# Swapping residues in an antibody against a Capnocytophaga protein

The target is an NADP-dependent oxidoreductase domain-containing protein from Capnocytophaga, possibly just one domain of it: MKTEKTKIPQHVAMSWCWENGITIYPIPLVPNGGSMKICVNNNGEETIGKDIYYNKTHKIYDKIKELYVTIYNKNNKL

The starting binder is an antibody Fv: VH: QVQLVQSGAEVKKPGASVKVSCKAFGYIFTSSHSHWVRQAPGQGLEWVGWILLSYGYINYAQKFQGRVTMTRDTSISTAYMELSRLRSDDTAVYYCARDLGGRPFFDIWGQGTMVTVSS VL: DIQMTQSPSSVSASVGDRVTIACRASESVSSFLNWYQQRPGKAPQLLIYAALTLKSGVPSRFSGSGSGTDFTLTINSLQPEDFATYYCQQFHGLSYTFGGGTKLEIK

Modelled complex:
């Protein structure tokens, strides 16, 4: 029974992360370009993921929302 | 204690360039993006672009591509916005603003820099 | 760039009234939307972030709602200090678009 809580509202996870110094955002690989990587900033320490995202903002932002929820759940045992 | 202090007002002629500075105090400069937002007299807010202060990645609003350059000097905690080929409709107050690592709430704003472009 | 349309452009109301301001995005911005208050001659100040969350120190008479393309800011029991211009701002794309603003005037 691995019913991980996909029902955590994304804004709850995002707000918790922001209040704890964690932000997640896209980095365009060229100025105004269509390819991007995801950066996780943890209290000033930036980690840039290896995956490259080519789509419009919706697909990369879906992944960003997933990461917020993942980090929230990891720190709150949900 | 946390604040952004901008350079003083500028009066420019059409065709010139202006470079506005924004010095950060009271927080880790490279932990955020620097955003630039302008407001023409009596008008609304218009986002110009951002620079990621740690790595120097940039993104400009389409309207300003080719005319705006954003830079920073991390040794003095200062961000810059330069706008070239000025025209009268560039007359505005230019704000710098801080976000929290590219997130989306400009919770600290500079005092604004009035740039007047007149012939 | 995602376009943000704010309505009304201005509203006149009395102290104690309930005021609702609307903001519509040209495409979904999920919950990536902020609300700012700007008093004359001053820089904007953040009221609400991520559509729903009040910034610390913002009075509880302010509330945000919405997701996707349609958002509202509500001020319950309007106070004299609420006389200002209000802006929505999306942060879902790489460009950070503001709405055109709503000027709130006290009758």
């Amino acid at each position: 029974m691995k019913t991980e809580k996909t029902k955590i509202p994304q804004h709850v996870a995002m707000s918790w992360c922001w209040e704890n110094g964690i932000t997640i955002y896209p980095i365009p690989l060229v100025p105004n370009g269509g390819s991007m990587k995801i950066c996780v900033n943890n209290n000033g320490e930036e980690t840039i993921g290896k995956d490259i995202y080519y789509n419009k903002t919706h697909k990369i932002y879906d992944k960003i929302k997933e990461l917020y929820v993942t980090i929230y759940n990891k720190n709150n045992k949900l | 204690q946390v604040q952004l202090v901008q350079s003083g007002a500028e009066v420019k002629k059409p065709g010139a360039s202006v470079k506005v500075s924004c010095k950060a105090f009271g927080y880790i400069f490279t932990s955020s993006h620097s955003h630039w937002v302008r407001q023409a007299p009596g008008q609304g807010l218009e986002w110009v672009g951002w620079i990621l202060l740690s790595y120097g990645y940039i993104n400009y609003a389409q309207k300003f591509q080719g005319r705006v350059t954003m830079t920073r000097d991390t040794s003095i905690s200062t961000a810059y916005m330069e706008l070239s080929r000025l025209r009268s409709d560039d007359t505005a107050v230019y704000y710098c603003a801080r976000d929290l690592g590219g997130r989306p709430f400009f919770d600290i704003w500079g005092q604004g820099t009035m740039v007047t472009v007149s012939s | 760039d995602i376009q943000m349309t704010q309505s009304p452009s201005s509203v006149s109301a009395s102290v104690g009234d309930r005021v609702t301001i609307a903001c519509r995005a040209s495409e979904s911005v999920s919950s990536f939307l902020n609300w700012y208050q700007q008093r004359p001659g001053k820089a904007p100040q953040l009221l609400i972030y991520a559509a729903l969350t009040l910034k610390s120190g913002v009075p509880s008479r302010f509330s945000g709602s919405g997701s996707g393309t349609d958002f509202t800011l509500t001020i319950n029991s309007l106070q004299p200090e609420d006389f200002a211009t209000y802006y929505c701002q999306q942060f879902h794309g790489l460009s950070y678009t503001f709405g055109g603003g709503t000027k709130l005037e006290i009758k």

Numbering is sequential along each chain. Antibody residues are marked VH or VL, and unmarked residues belong to the target.

The site has a helical side, where VL meets Met14, Tyr61 and Lys65, and a side of strands and loops, where VH meets Tyr25, Ile27, Asn32 and Glu46. Both chains touch Trp18 and Pro28. All structures and binding effects here are a prediction model's presumably reasonable guesses, and none has been measured.

## Round 1: VH p.Asp107Glu and VL p.Gly93Pro

VH Asp107, in CDR-H3, has no steady contact with the target, while VL Gly93, in CDR-L3, only grazes Tyr61. With both swaps, the design is expected to be a stronger binder and becomes the best design so far.

VL Pro93 rests against Pro26 and Tyr61, and VH Glu107 stays out of contact. VH Ser32 gains hydrogen bonds to Tyr25 and Asn41, while the VL His92 backbone loses its bond to Tyr61. Proline may help by adding nonpolar surface and stiffening the loop, though neither swap is tested alone.

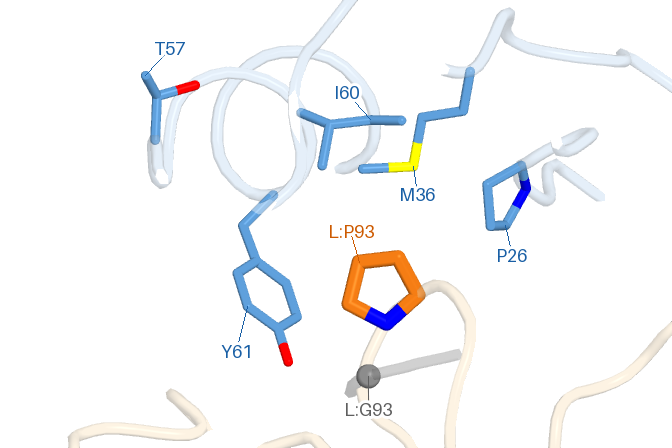
VL p.Gly93Pro near Pro26 and Tyr61, with the old residue in gray, the new in orange and target residues in blue. Dashes in these pictures mark polar contacts in a single prediction; only those that persist from model to model count as bonds in the text.

## Round 2: VH p.Asn59Ser and VL p.Leu94Ile

VH Asn59 hydrogen-bonds to the backbone of Asn32, and VL Leu94 lies against Pro26, Pro28 and Met36. Predicted binding is about the same, so neither swap is kept.

VH Ser59 gives up Asn32 and merely brushes Pro28, and VL Ile94 loses Pro26. The VL His92 backbone regains its bond to Tyr61, which may offset these and other losses.

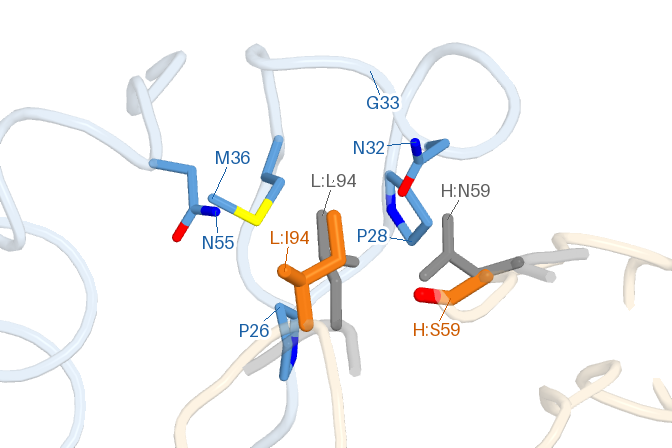
VL p.Leu94Ile and VH p.Asn59Ser with Pro26, Pro28, Asn32 and Met36.

## Round 3: VH p.Phe105Arg and VL p.Phe32Trp

VH Phe105 leans on Trp18, and VL Phe32, in CDR-L1, touches Met14, Tyr61 and Lys65. A stronger binder is expected, and both swaps carry forward.

VL Trp32 spans Gln10, Met14 and Ile64, whereas VH Arg105 hardly reaches Trp18. The larger indole ring plausibly covers the helices better, but the arginine could contribute in ways the contacts do not show.

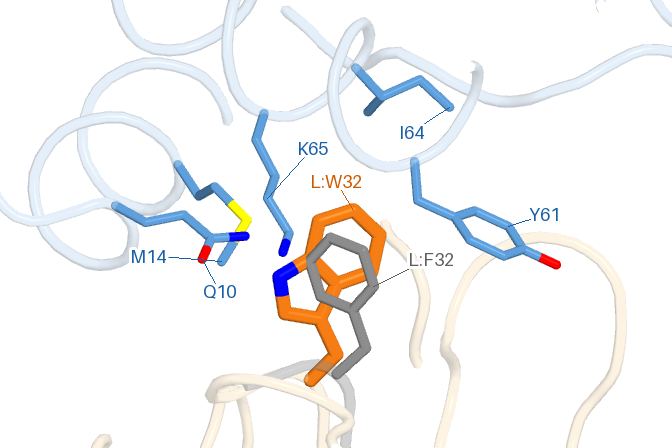
VL p.Phe32Trp among Gln10, Met14, Tyr61, Ile64 and Lys65.

## Round 4: VH p.Tyr57Ile and VL p.His92Leu

VH Tyr57, in CDR-H2, covers Ile27 and Ile48, while VL His92 sits against Tyr61. Expected binding is essentially unchanged, and the best design so far stands.

VH Ile57 touches Pro28 instead, VL Leu92 keeps Tyr61, and VL Trp32 picks up Lys65. This looks like an even trade of packing contacts.

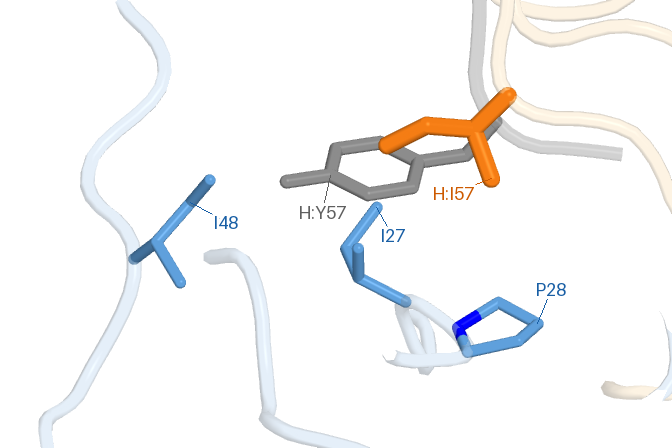
VH p.Tyr57Ile beside Ile27, Pro28 and Ile48.

## Round 5: VH p.Phe29Ser and VL p.His92Gln

VH Phe29, in CDR-H1, makes no lasting target contact, and VL His92 touches Tyr61. This pair is expected to give a stronger binder, making it the best design so far.

VH Ser29 remains off the target, and VL Gln92 stays on Tyr61. VL Trp32 gains Lys65, but it does so in round 4 without a net benefit, so the contacts leave this result unexplained.

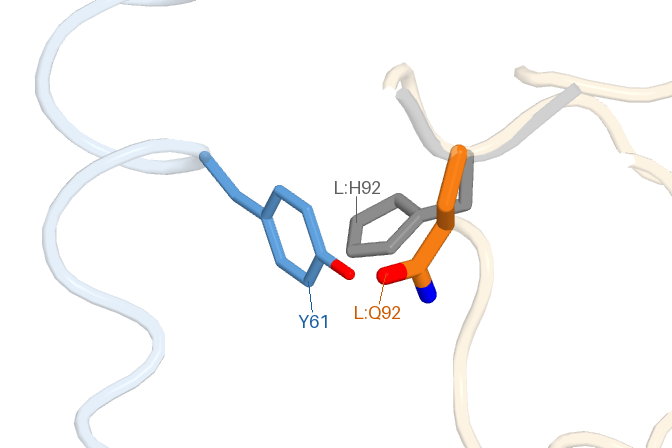
VL p.His92Gln next to Tyr61.

## Round 6: VH p.Ser54Arg and VH p.Ile58Leu

Both positions lie in CDR-H2, where VH Ser54 hydrogen-bonds to Glu46 and VH Ile58 rests on Pro31. The variant is expected to be a weaker binder and is dropped.

VH Arg54 forms a salt bridge with Glu46, and VH Leu58 still meets Pro31. However, VH Ser31 loses its hydrogen bonds to Asn41 and its contact with Glu46. The long arginine may disturb a polar network worth more than the new charge pair.

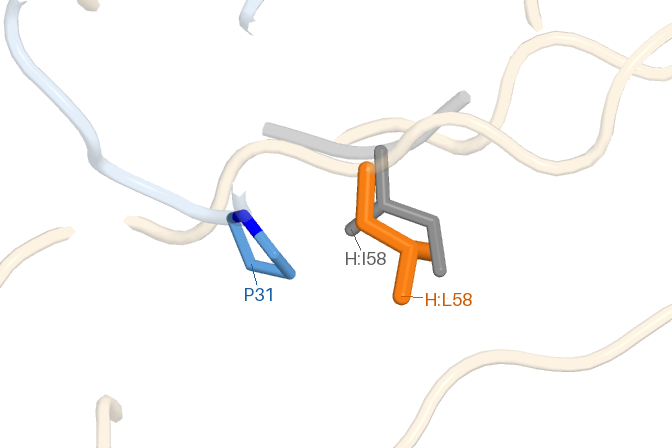
VH p.Ile58Leu beside Pro31.

## Round 7: VH p.Leu52His and VL p.Gln92Phe

VH Leu52 packs against the strand residue Tyr25, and VL Gln92 against Tyr61. Here the prediction is a much weaker binder, so both swaps are discarded.

VH His52 hydrogen-bonds to Tyr25 and Glu46, and VL Phe92 touches His58 as well as Tyr61. Yet hydrogen bonds vanish from the VH Ser31 backbone to Asn41, from VH Gln65 to Asn32, and from VL Ser30 to Lys65. Accommodating the new rings may shift the wider interface.

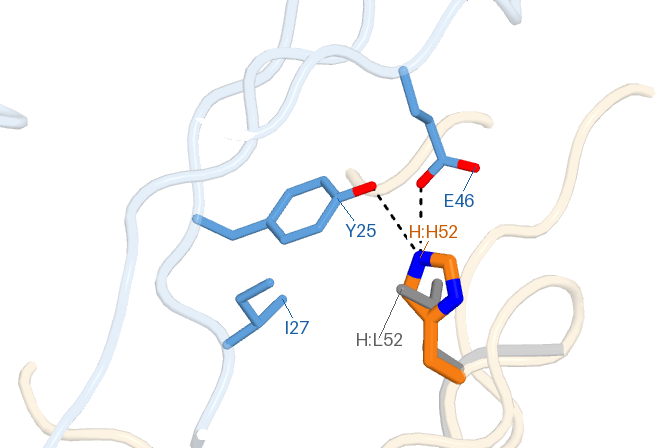
VH p.Leu52His with Tyr25, Ile27 and Glu46.

## Round 8: VH p.Tyr55Val and VL p.Ala50Leu

VH Tyr55 lies across Glu46 and Ile48, and VL Ala50, in CDR-L2, sits against Trp18. A weaker binder is expected, leaving the best design so far in place.

VL Leu50 adds contacts with His11 and Met14, but VH Val55 falls out of contact and VH Ser31 lets go of Asn41 and Glu46. The losses on the strands may outweigh the extra packing on the helix.

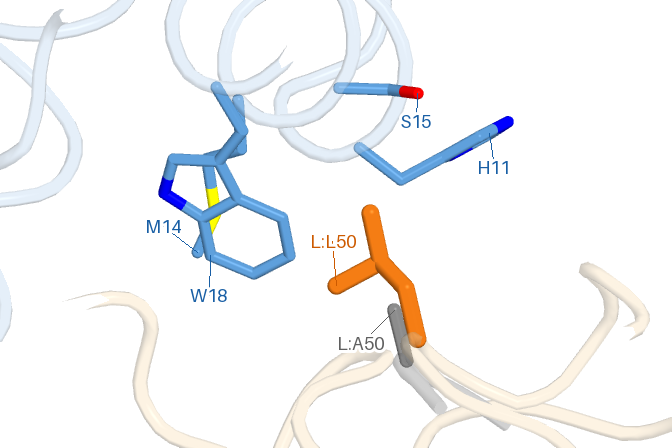
VL p.Ala50Leu near His11, Met14 and Trp18.

## Round 9: VH p.Leu52Ile and VL p.Ser30Asp

VH Leu52 touches Tyr25, and VL Ser30 hydrogen-bonds to Lys65. Together the swaps are expected to make a weaker binder, and neither is retained.

VH Ile52 keeps Tyr25 and VL Asp30 forms a salt bridge with Lys65, but the VH Ser31 backbone loses its bond to Asn41. Isoleucine's branching may fit less well, or the salt bridge may not repay the cost of stripping water from its charges.

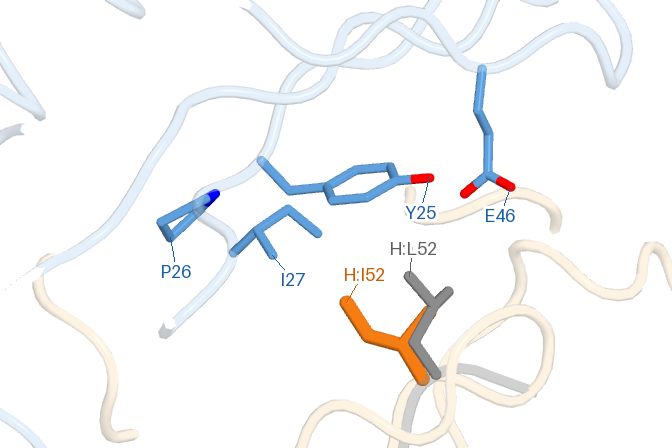
VH p.Leu52Ile alongside Tyr25, Ile27 and Glu46.

## Round 10: VH p.Tyr55Ser and VL p.Pro93Phe

VH Tyr55 contacts Glu46 and Ile48, while VL Pro93 contacts Pro26 and Tyr61. The design is expected to bind about as well as before and is not adopted.

VL Phe93 keeps both partners and also reaches Met14, Ile64 and Lys65. VH Ser55 has no steady contact, and VL Ser30 and VL Trp32 both lose Lys65. The ring's broader packing may roughly balance these losses.

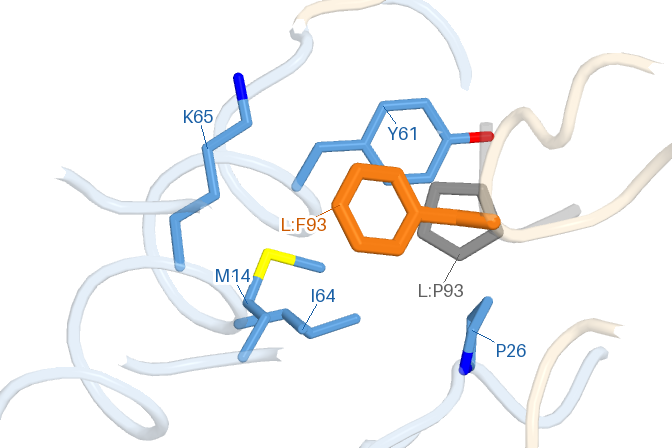
VL p.Pro93Phe among Met14, Pro26, Tyr61, Ile64 and Lys65.

## Round 11: VH p.His33Asn and VL p.Phe91Trp

Each old residue meets an aromatic ring: VH His33, in CDR-H1, touches Tyr25, and VL Phe91, in CDR-L3, touches Trp18. This variant is expected to be a far weaker binder and is set aside.

Neither new side chain holds a steady contact. VH Leu52 also loses Tyr25, and VH Arg103 loses Trp18. Asparagine may be too small and tryptophan too bulky to preserve the packing around these rings.

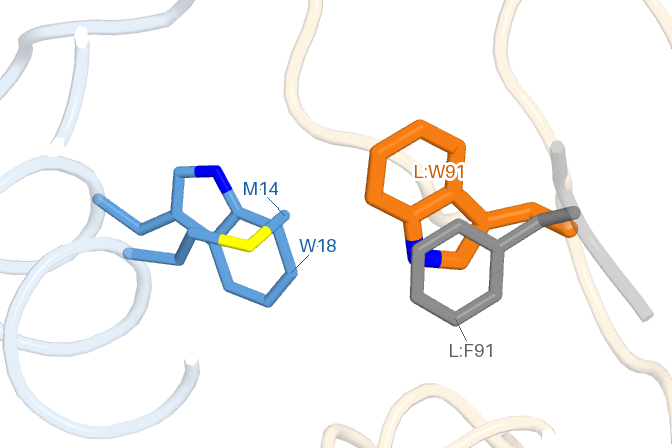
VL p.Phe91Trp near Met14 and Trp18.

## Round 12: VH p.Ile58Thr and VL p.Trp32Phe

VH Ile58 rests on Pro31. VL Trp32 hydrogen-bonds to Gln10 and covers Met14, Ile64 and Lys65. The expected result is a weaker binder, so both residues stay.

VL Phe32 retains Met14 and Lys65 but loses Gln10 and Ile64, and VH Thr58 leaves Pro31 and just skims Pro28. Read with round 3, this suggests that tryptophan's size and ring NH are useful, though losing Pro31 may matter too.

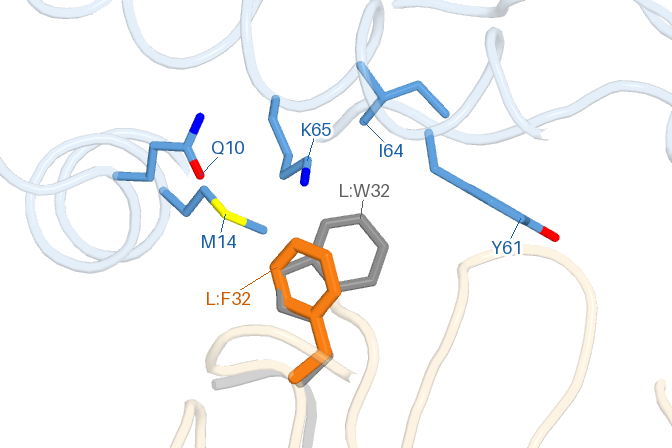
VL p.Trp32Phe with Gln10, Met14, Ile64 and Lys65.

## Round 13: VH p.Ser31Asn and VH p.His33Val

VH Ser31 hydrogen-bonds to Asn41 through both backbone and side chain and touches Glu46, while VH His33 lies against Tyr25. A much weaker binder is expected, and the swaps are rejected.

The antibody can no longer be placed reliably on the target, so no new contacts can be read. Changing both residues may undo the fit of CDR-H1 against the strands.

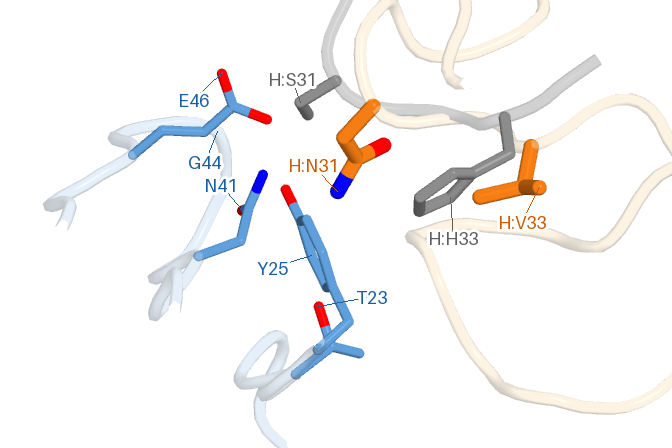
VH p.Ser31Asn and VH p.His33Val with Tyr25, Asn41 and Glu46.

## Round 14: VH p.His33Phe and VH p.Arg105Phe

VH His33 meets Tyr25, and VH Arg105 only grazes Trp18. With phenylalanine at both positions, the design is expected to be a far weaker binder, and the best design so far is unchanged.

The contacts do not explain this: VH Phe33 keeps Tyr25, VH Phe105 settles on Trp18, and VH Asn59 gains a hydrogen bond to Asn32. Rounds 11 and 13 also replace VH His33, hinting that its combination of ring shape and polarity matters.

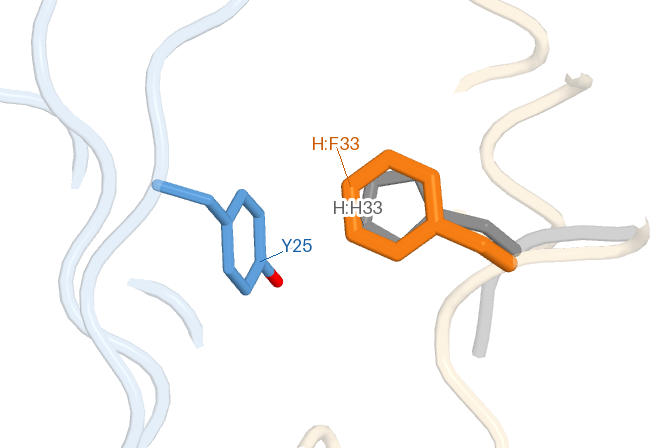
VH p.His33Phe beside Tyr25.

## Round 15: VH p.Tyr57Trp and VL p.Pro93Ile

VH Tyr57 sits on Ile27, and VL Pro93 on Pro26 and Tyr61. The pair is expected to yield a much weaker binder and is not kept.

The modelled complex is too uncertain to show contacts. Bulk alone at VL 93 is an unlikely cause, since phenylalanine is accommodated in round 10. Isoleucine's branching or the larger ring at VH 57 could be responsible.

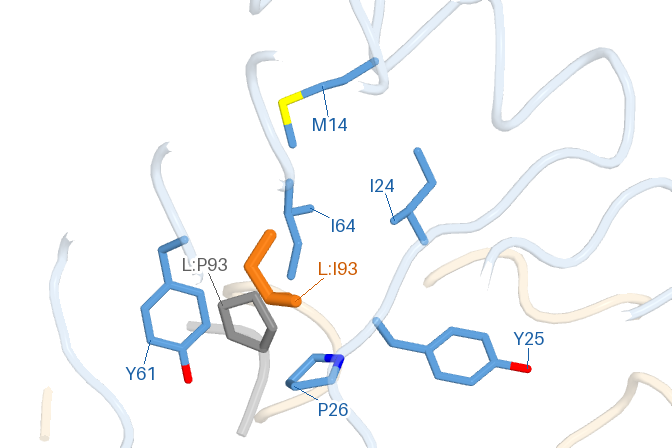
VL p.Pro93Ile near Met14, Pro26, Tyr61 and Ile64.

## The best design overall

The design from round 5 finishes on top: VH: QVQLVQSGAEVKKPGASVKVSCKAFGYISTSSHSHWVRQAPGQGLEWVGWILLSYGYINYAQKFQGRVTMTRDTSISTAYMELSRLRSDDTAVYYCARDLGGRPRFEIWGQGTMVTVSS VL: DIQMTQSPSSVSASVGDRVTIACRASESVSSWLNWYQQRPGKAPQLLIYAALTLKSGVPSRFSGSGSGTDFTLTINSLQPEDFATYYCQQFQPLSYTFGGGTKLEIK

It carries VH p.Phe29Ser, p.Phe105Arg and p.Asp107Glu, together with VL p.Phe32Trp, p.His92Gln and p.Gly93Pro. It is expected to be a much stronger binder than the starting antibody, and its interface is predicted with confidence.

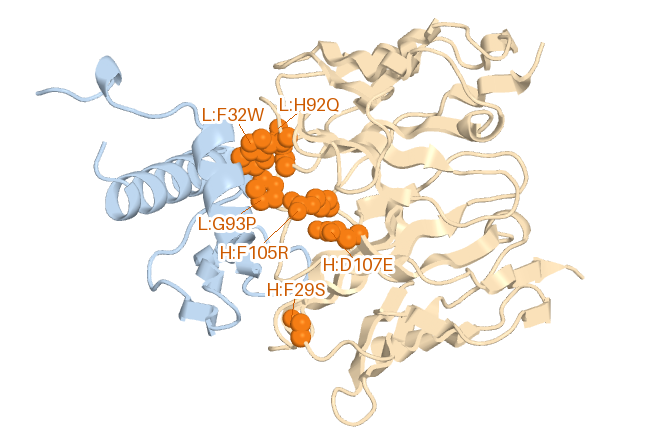
The whole final complex, with the target in pale blue, the antibody in pale orange and the side chains that differ from the start as orange spheres.

## What this target wants from a binder

Every swap comes with a partner, so preferences at single positions are inferences. On the strands and loops, the predictions favor VH His33 and VH Leu52 against Tyr25, small polar serines at VH 31 and VH 54 for Asn41 and Glu46, and nonpolar VH Ile58 on Pro31.

Toward the helices, they favor a large ring with a hydrogen-bond donor, VL Trp32, across Gln10, Met14, Ile64 and Lys65. Polar VL Gln92 and compact VL Pro93 suit Tyr61, while Trp18 is held by VL Tyr49, VL Ala50, VL Phe91, VH Arg103 and VH Pro104.

The predictions argue most strongly against replacing VH His33, and also against changing VH Leu52 or VH Ile58 or disturbing the bonds between VH Ser31 and Asn41. New salt bridges to Glu46 or Lys65 appear only in designs expected to bind more weakly, so an added contact is best judged alongside whatever it displaces.